Reading a nanobody's interface with CcmA, one variant at a time

The surface this nanobody covers on CcmA, a cell shape determination protein from Bacillota, is a stretch of short strands and connecting loops, with hydrophobic, polar and charged side chains close together. Every structure and outcome here comes from computational prediction, and none from a laboratory measurement.

The target sequence is: MSVRTITEDTVIDNICYDDLIVTSGANVTLKGTLYGNVDVKDNSHFQLNGIMRGNLFVSGSATAEITGSIFADEILDSGRLTIYGLVTSKSGPYHANMRPGAYVNMILH

The starting binder sequence is: QVQLQESGGGLVQPGGSLRLSCAASGSLSKYLLVGWYRQPPGKQREWVATITVGGKINYADSVKGRFAISRDNAKNTVYLQMNDLKPEDTAVYYCNAMNLDDESWGQGTQVTVSS

In silico complex, binder last:
Amino acid sequence: MSVRTITEDTVIDNICYDDLIVTSGANVTLKGTLYGNVDVKDNSHFQLNGIMRGNLFVSGSATAEITGSIFADEILDSGRLTIYGLVTSKSGPYHANMRPGAYVNMILH
Amino acid sequence: QVQLQESGGGLVQPGGSLRLSCAASGSLSKYLLVGWYRQPPGKQREWVATITVGGKINYADSVKGRFAISRDNAKNTVYLQMNDLKPEDTAVYYCNAMNLDDESWGQGTQVTVSS
Repeated sequence: MSVRTITEDTVIDNICYDDLIVTSGANVTLKGTLYGNVDVKDNSHFQLNGIMRGNLFVSGSATAEITGSIFADEILDSGRLTIYGLVTSKSGPYHANMRPGAYVNMILH
Repeated sequence: QVQLQESGGGLVQPGGSLRLSCAASGSLSKYLLVGWYRQPPGKQREWVATITVGGKINYADSVKGRFAISRDNAKNTVYLQMNDLKPEDTAVYYCNAMNLDDESWGQGTQVTVSS
């Protein structure tokens, strides 16, 4: 496991085991499967079309869109998070925009 | 944790079709996401297709329009219909089932597309 800082527009279409920091205004599209956390900051955008197992953090200036699936312990969405797909978490999302067909399952303990 | 077993792989000519099956030892309806992955020779495992508990389907761009995923909850089985097969589709295909705290993989089935 390593941390991968992404500062340019990037497409990930394989299985990835890194934590991602998406910054510098980058647009990152995940089509594959990520086993790791994603931190979206600095006016960047994270597009999840695939699958993510890890925590998602969307900073106030950042955006994310989920058409695929997230399995998280925690989702912190200070920025704009739009959900079309499947999101399940133990905590969060808190302010997400739910689109028709979205499935959000939050397990409280 | 459910046990998954793939079947239906084999040798096929380019342009041909195969139907893969993934049988589960228990209820697949408890899993929020079920899908198919593949590992081409010498490459990392890659996502192919998923279907949610609500029936929403997503495909990798490389297979969209050629592959079709479906599930039969009564039979605890997930299918992958593969049409217009190409040499680059050669891989071991794995079934996967996911929930928040649980994930299960099958052992894989080989698909070889060669003239």

Numbering runs sequentially along each chain, with no antibody scheme applied. At the start, binder L33 in CDR1 and M98 in CDR3 rest against target I51 and F71, and binder L32 and L100 also reach F71. Binder D61 forms a salt bridge with target K31, and binder E103 with target R53. All changes are made in the binder, each time to the running best, which begins as this starting design.

Binding is first evaluated for L to G at position 32, L to N at position 33 and L to S at position 100, which together are predicted to hurt it. All three leucines lie against target F71, and with small or polar replacements the binder has no reliable placement. Loss of hydrophobic cover is a plausible cause, though no single change can be blamed.

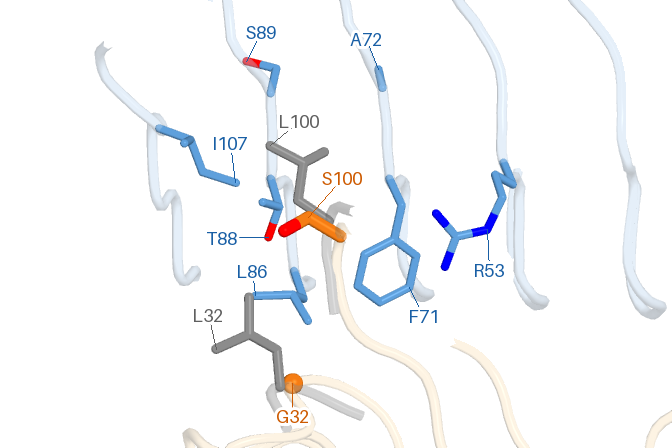
L to S at position 100 and L to G at position 32 near target R53, F71 and T88, with old side chains gray, new ones orange and target residues blue. Dashes in these pictures mark polar contacts in a single prediction; the text follows the consensus of the predictions, so the two can differ.

L to P at position 100 alone is a probable wash for predicted binding. Proline keeps the backbone hydrogen bond to target R53 and still meets F71, T88 and I107, but gives up A72, S89 and K90. Leucine's longer reach seems dispensable. The starting design remains the running best.

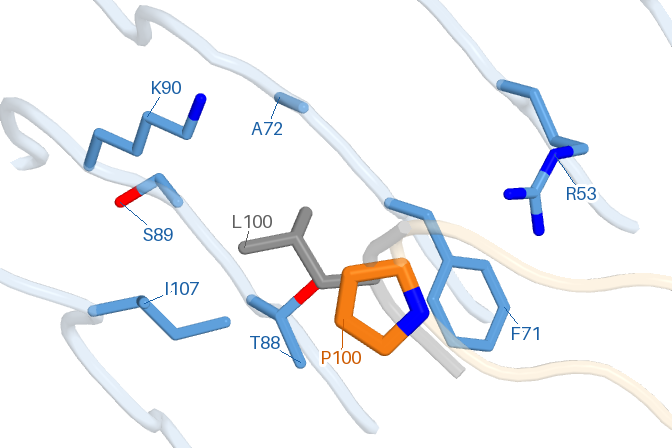
L to P at position 100, with target R53, F71, T88 and neighboring residues.

The way I read the prediction, combining T to N at position 52, N to L at position 58 and L to P at position 100 is a large gain for binding. In CDR2, N52 only grazes target L86, which threonine rested against, while L58 brushes target N49, T67 and G68. P100 keeps the bond to R53. Elsewhere, binder L32 picks up target M106 and binder V53 picks up target Y103. Since proline alone made little difference, the CDR2 changes probably matter, but their faint contacts do not explain the gain. All three changes carry forward.

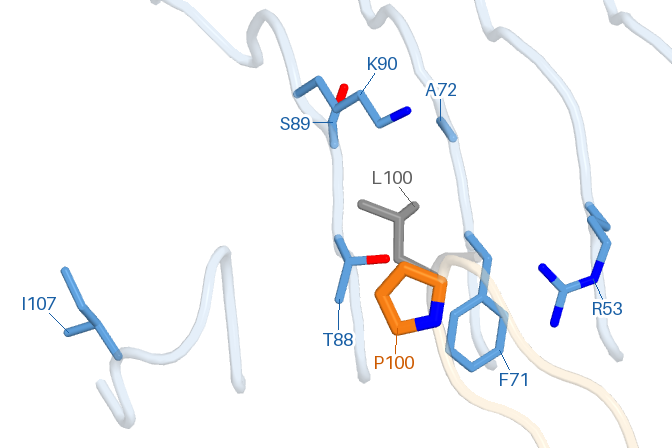
L to P at position 100, with target R53, F71, A72, T88 and I107.

The binder with M to W at position 98 is predicted to fall far below the running best. Methionine fits against target I51 and F71, whereas tryptophan leaves the docking uncertain. A flexible chain can mold itself to those side chains, and a large, rigid ring system probably cannot.

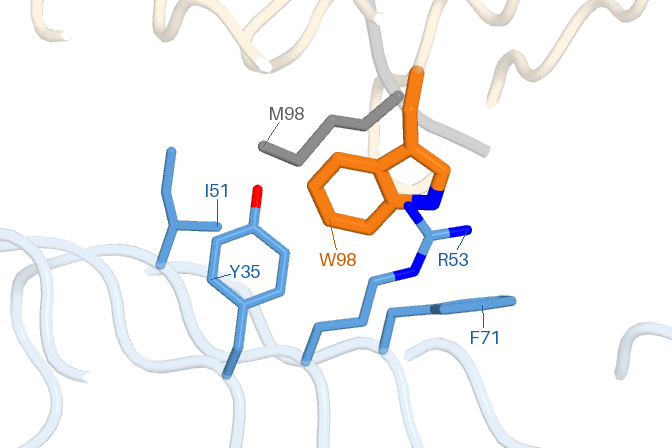
M to W at position 98, with target Y35, I51, R53 and F71.

Next comes a binder carrying K to L at position 56, M to L at position 98 and N to S at position 99, which badly underperforms the running best in predicted binding. Beforehand, K56 skims target T67, Y84 and G85, M98 meets I51 and F71, and the backbone of N99 bonds to R53. Afterward, no dependable arrangement emerges. Branched leucine may fit less well than methionine, but the other changes could equally be responsible.

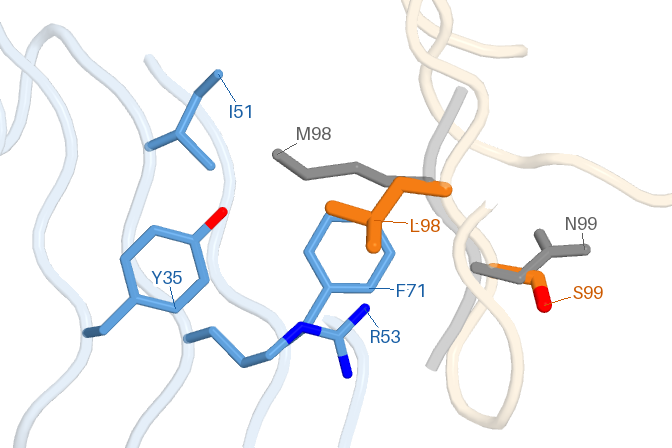
M to L at position 98 and N to S at position 99, with target Y35, I51, R53 and F71.

Binding is evaluated for I to P at position 57, L to N at position 58 and P to L at position 100, which are predicted to hurt it greatly. The latter two restore starting residues. N58 bonds to the backbone of target N49, and L100 recovers its broad contact from F71 to I107, so added contacts need not mean a better design. Position 57 has no lasting target contact with either residue. Proline there might distort CDR2, or the loss of L58 might matter.

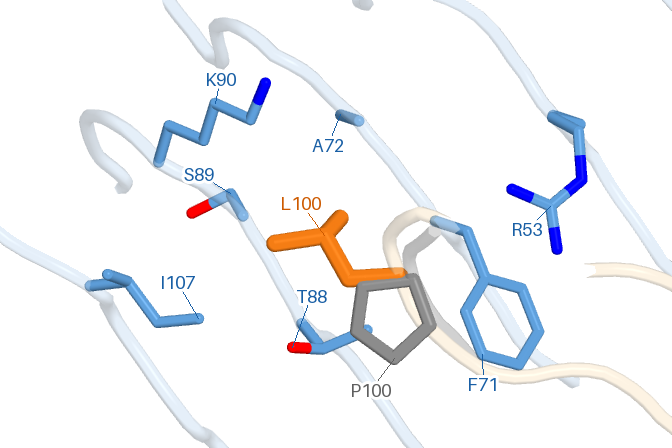
P to L at position 100, with target R53, F71, T88, K90 and neighboring residues.

L to F at position 33, L to D at position 58 and P to G at position 100 amount to a probable severe impairment of modelled binding. The light touch of L58 on target N49, T67 and G68 and the CDR1 and CDR3 contacts with F71 give way to an unresolved interface. Phenylalanine could crowd I51 and F71, aspartate brings a charge that is costly to bury, and glycine loosens CDR3. This variant cannot separate those effects.

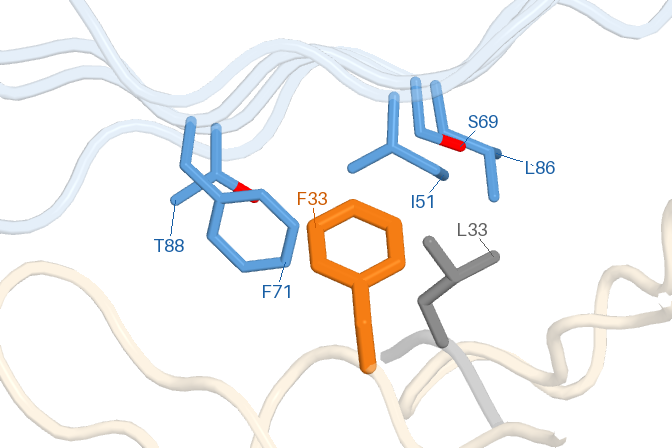
L to F at position 33, with target I51, S69, F71, L86 and T88.

As I see it, L to P at position 33 is a large predicted gain for binding. Proline keeps leucine's contacts with target I51 and F71 and adds S69. Binder Y31 now meets target Y103, and framework W47 gains contact with target D13 and a backbone hydrogen bond with N14. Some contacts go, including binder L32 with target M106 and binder P100 with target F71. The compact ring may stiffen CDR1 and let the whole binder settle better. This variant becomes the running best.

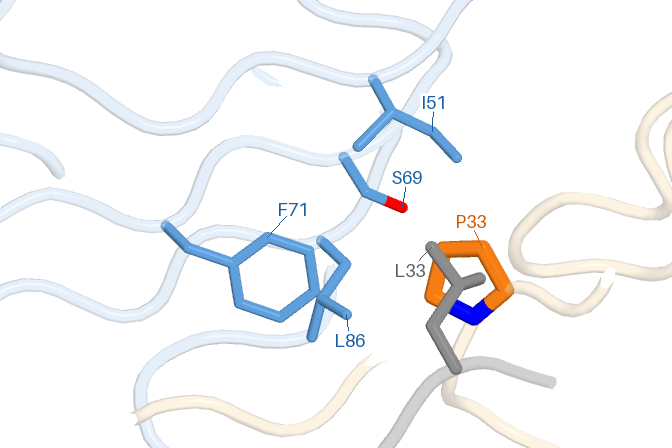
L to P at position 33, with target I51, S69, F71 and L86.

The binder with P to Y at position 33, N to W at position 99 and D to Y at position 102 is expected to bind far less well than the running best. P33 sits against target I51, S69 and F71, and the backbones of N99 and D102 both bond to target R53. With aromatic rings at all three positions, the binder finds no trustworthy docking. Crowding or a reshaped CDR3 could account for that.

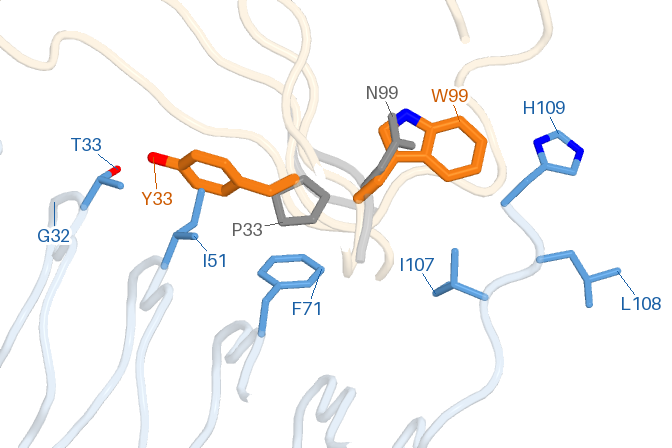
P to Y at position 33 and N to W at position 99, laid onto the earlier design's pose, with target T33, I51, F71 and I107.

Here the binder carries Y to Q at position 59, and it roughly matches the running best in predicted binding. Both residues bond to target K31 through the backbone, which likely makes the side chain less important. Tyrosine stays.

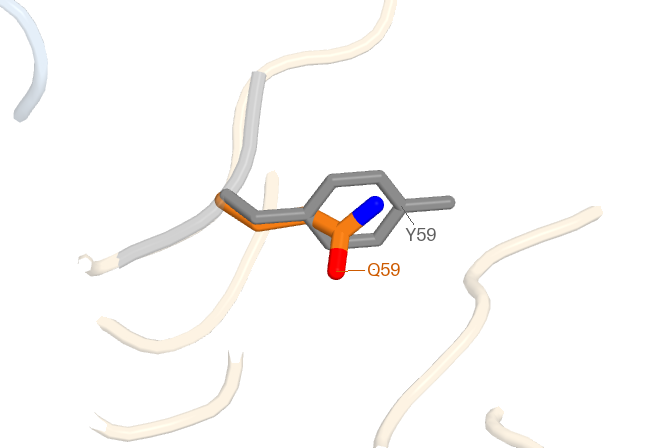
Y to Q at position 59, with no target residue close enough to be drawn.

Binding is evaluated for N to W at position 52, which is predicted to hurt it. In the running best, N52 has by now settled against target G68, with hydrogen bonds to S69 and the backbone of N49 and G50. Tryptophan keeps the S69 bond and lies along G50, I51 and G68, but forfeits the backbone bonds. Binder Y31 also loses target Y103, and binder L32 loses target F71. Extra surface apparently does not replace a fitted amide.

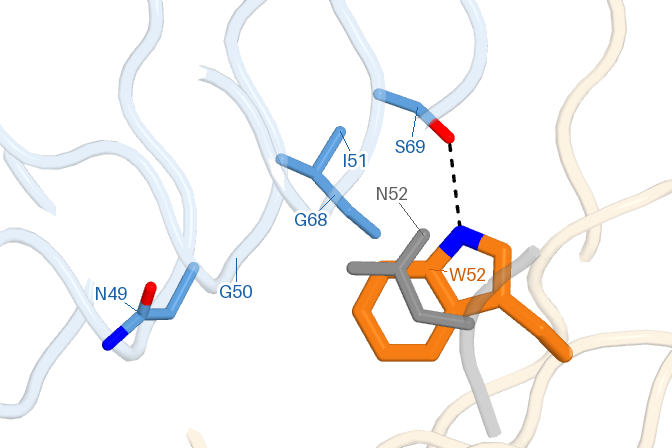
N to W at position 52, with target N49, G50, I51, G68 and S69.

N to Y at position 52 is a probable large impairment in the prediction. Tyrosine keeps the bonds to the backbone of target N49 and G50 and leans on G50, I51 and G68, but drops the bond to S69. Binder P33 loses S69 too, and binder V53 loses target G68. The ring may push its neighbors out of place.

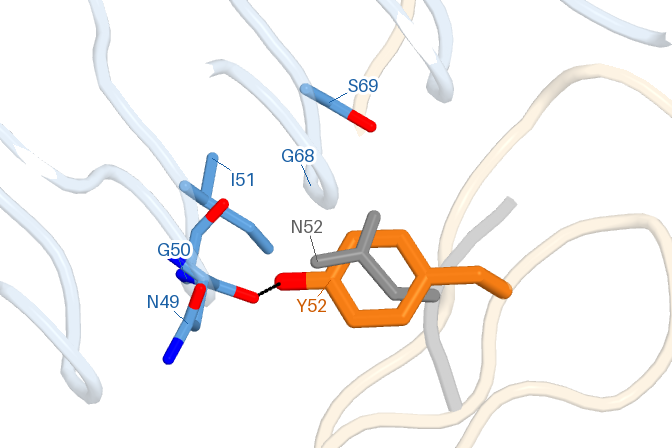
N to Y at position 52, with target N49, G50, I51, G68 and S69.

To my eye, N to S at position 52 is a predicted loss for binding. Serine gives up asparagine's hydrogen bonds and only brushes target S69, and the salt bridge from binder E103 to target R53 disappears. Of these four residues, only asparagine bonds to both the N49–G50 backbone and S69, which may be why it leads. The contacts do not explain why tyrosine fares worst.

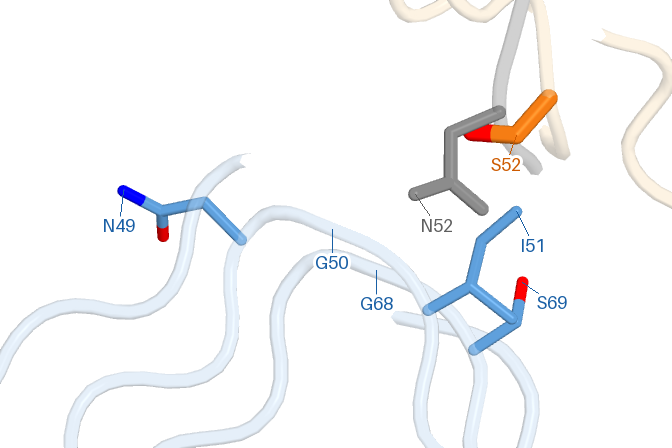
N to S at position 52, with target N49, G50, I51, G68 and S69.

The binder with P to Q at position 100 is predicted to underperform the running best. Glutamine reaches target T88 but loses the backbone bond to R53, and binder E103 loses its salt bridge to that arginine. Proline and leucine both keep the backbone bond, so a nonpolar residue here may help seat CDR3.

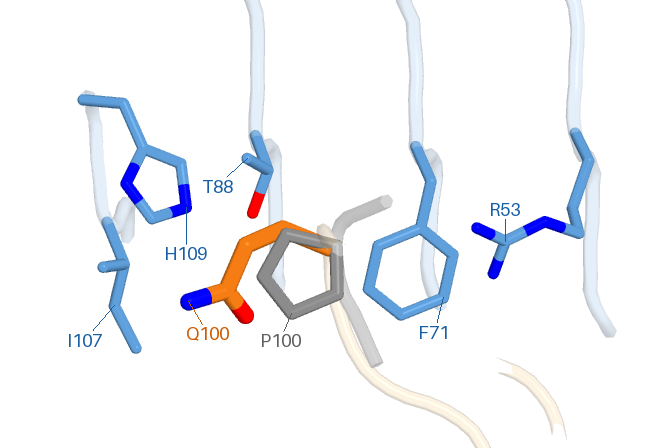
P to Q at position 100, with target R53, F71, T88, I107 and H109.

Another binder carries L to W at position 32 and trails the running best in modelled binding. Leucine lies against target F71, whereas tryptophan finds no stable partner. Binder P100 regains F71, but binder E103 again loses its salt bridge with target R53. The larger side chain probably cannot fit where leucine does.

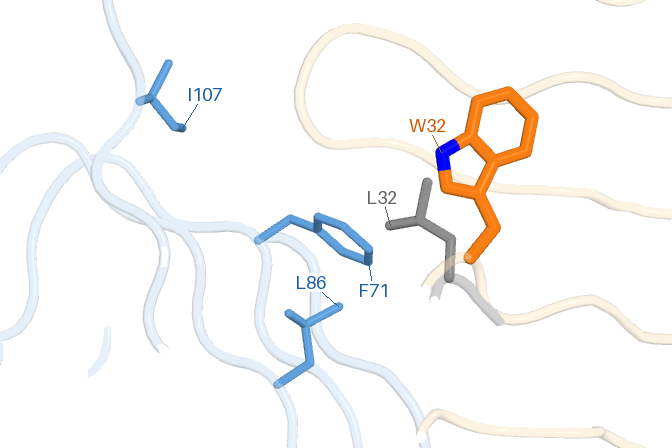
L to W at position 32, with target F71, L86 and I107.

Binding is evaluated for P to L at position 33, L to N at position 58 and M to L at position 98, which are predicted to hurt it heavily. L33 trades target S69 for L86, N58 swaps contact with target N49 for a bond to the T67 backbone, and L98 keeps F71 but loses I51. The binder shifts on the target, and framework Y37 loses its hold on target I15 and T33. Undoing the helpful proline probably contributes, though the changes act together.

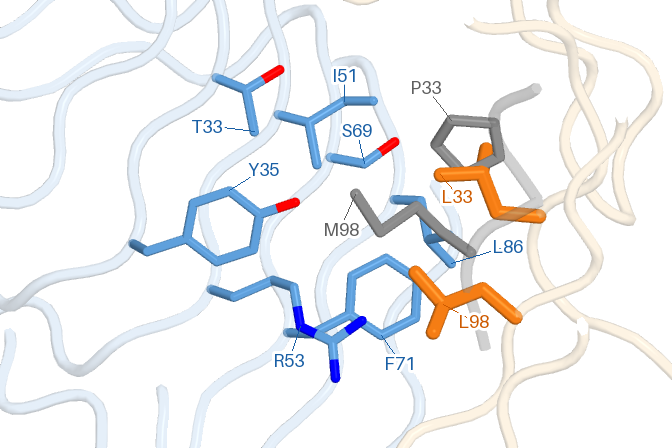
P to L at position 33 and M to L at position 98, with target Y35, I51, S69, F71 and L86.

The overall best design carries L to P at position 33, T to N at position 52, N to L at position 58 and L to P at position 100. It is predicted to bind far better than the start, with a confidently modelled interface.

Its sequence is: QVQLQESGGGLVQPGGSLRLSCAASGSLSKYLPVGWYRQPPGKQREWVATINVGGKILYADSVKGRFAISRDNAKNTVYLQMNDLKPEDTAVYYCNAMNPDDESWGQGTQVTVSS

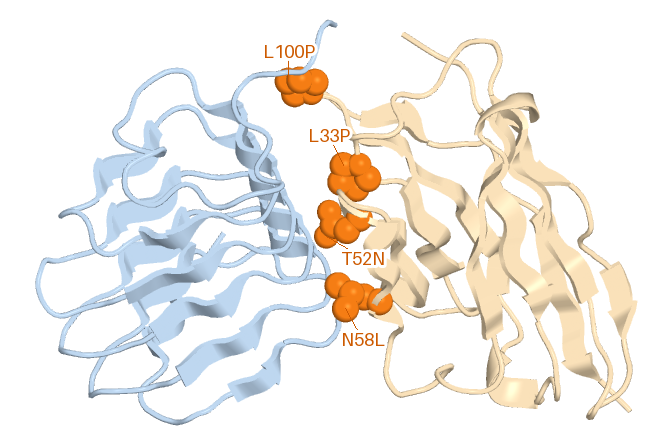
The whole final complex, with the target pale blue, the binder pale orange and side chains that differ from the start as orange spheres.

For this target, the predictions favor modestly sized nonpolar side chains over I51 and F71, supplied by binder L32, P33 and M98. At binder position 52 they favor asparagine, whose amide can bond to the target's N49–G50 backbone and S69. Leucine at position 58 belongs to the best combination, although its own contribution is never isolated. They favor a CDR3 that holds target R53 through the backbones of N99, P100 and D102 and the charge of E103, with proline at position 100 and leucine comparable in the starting design. Binder Y31 and V53 meet target Y103, framework Y37, R45, W47 and D61 cover the area around target D13, I15, K31 and T33, and position 59 tolerates tyrosine or glutamine. The predictions disfavor tryptophan at binder positions 32, 52 and 98, tyrosine or serine at 52, glutamine at 100, and stripping away the hydrophobic cover over target F71.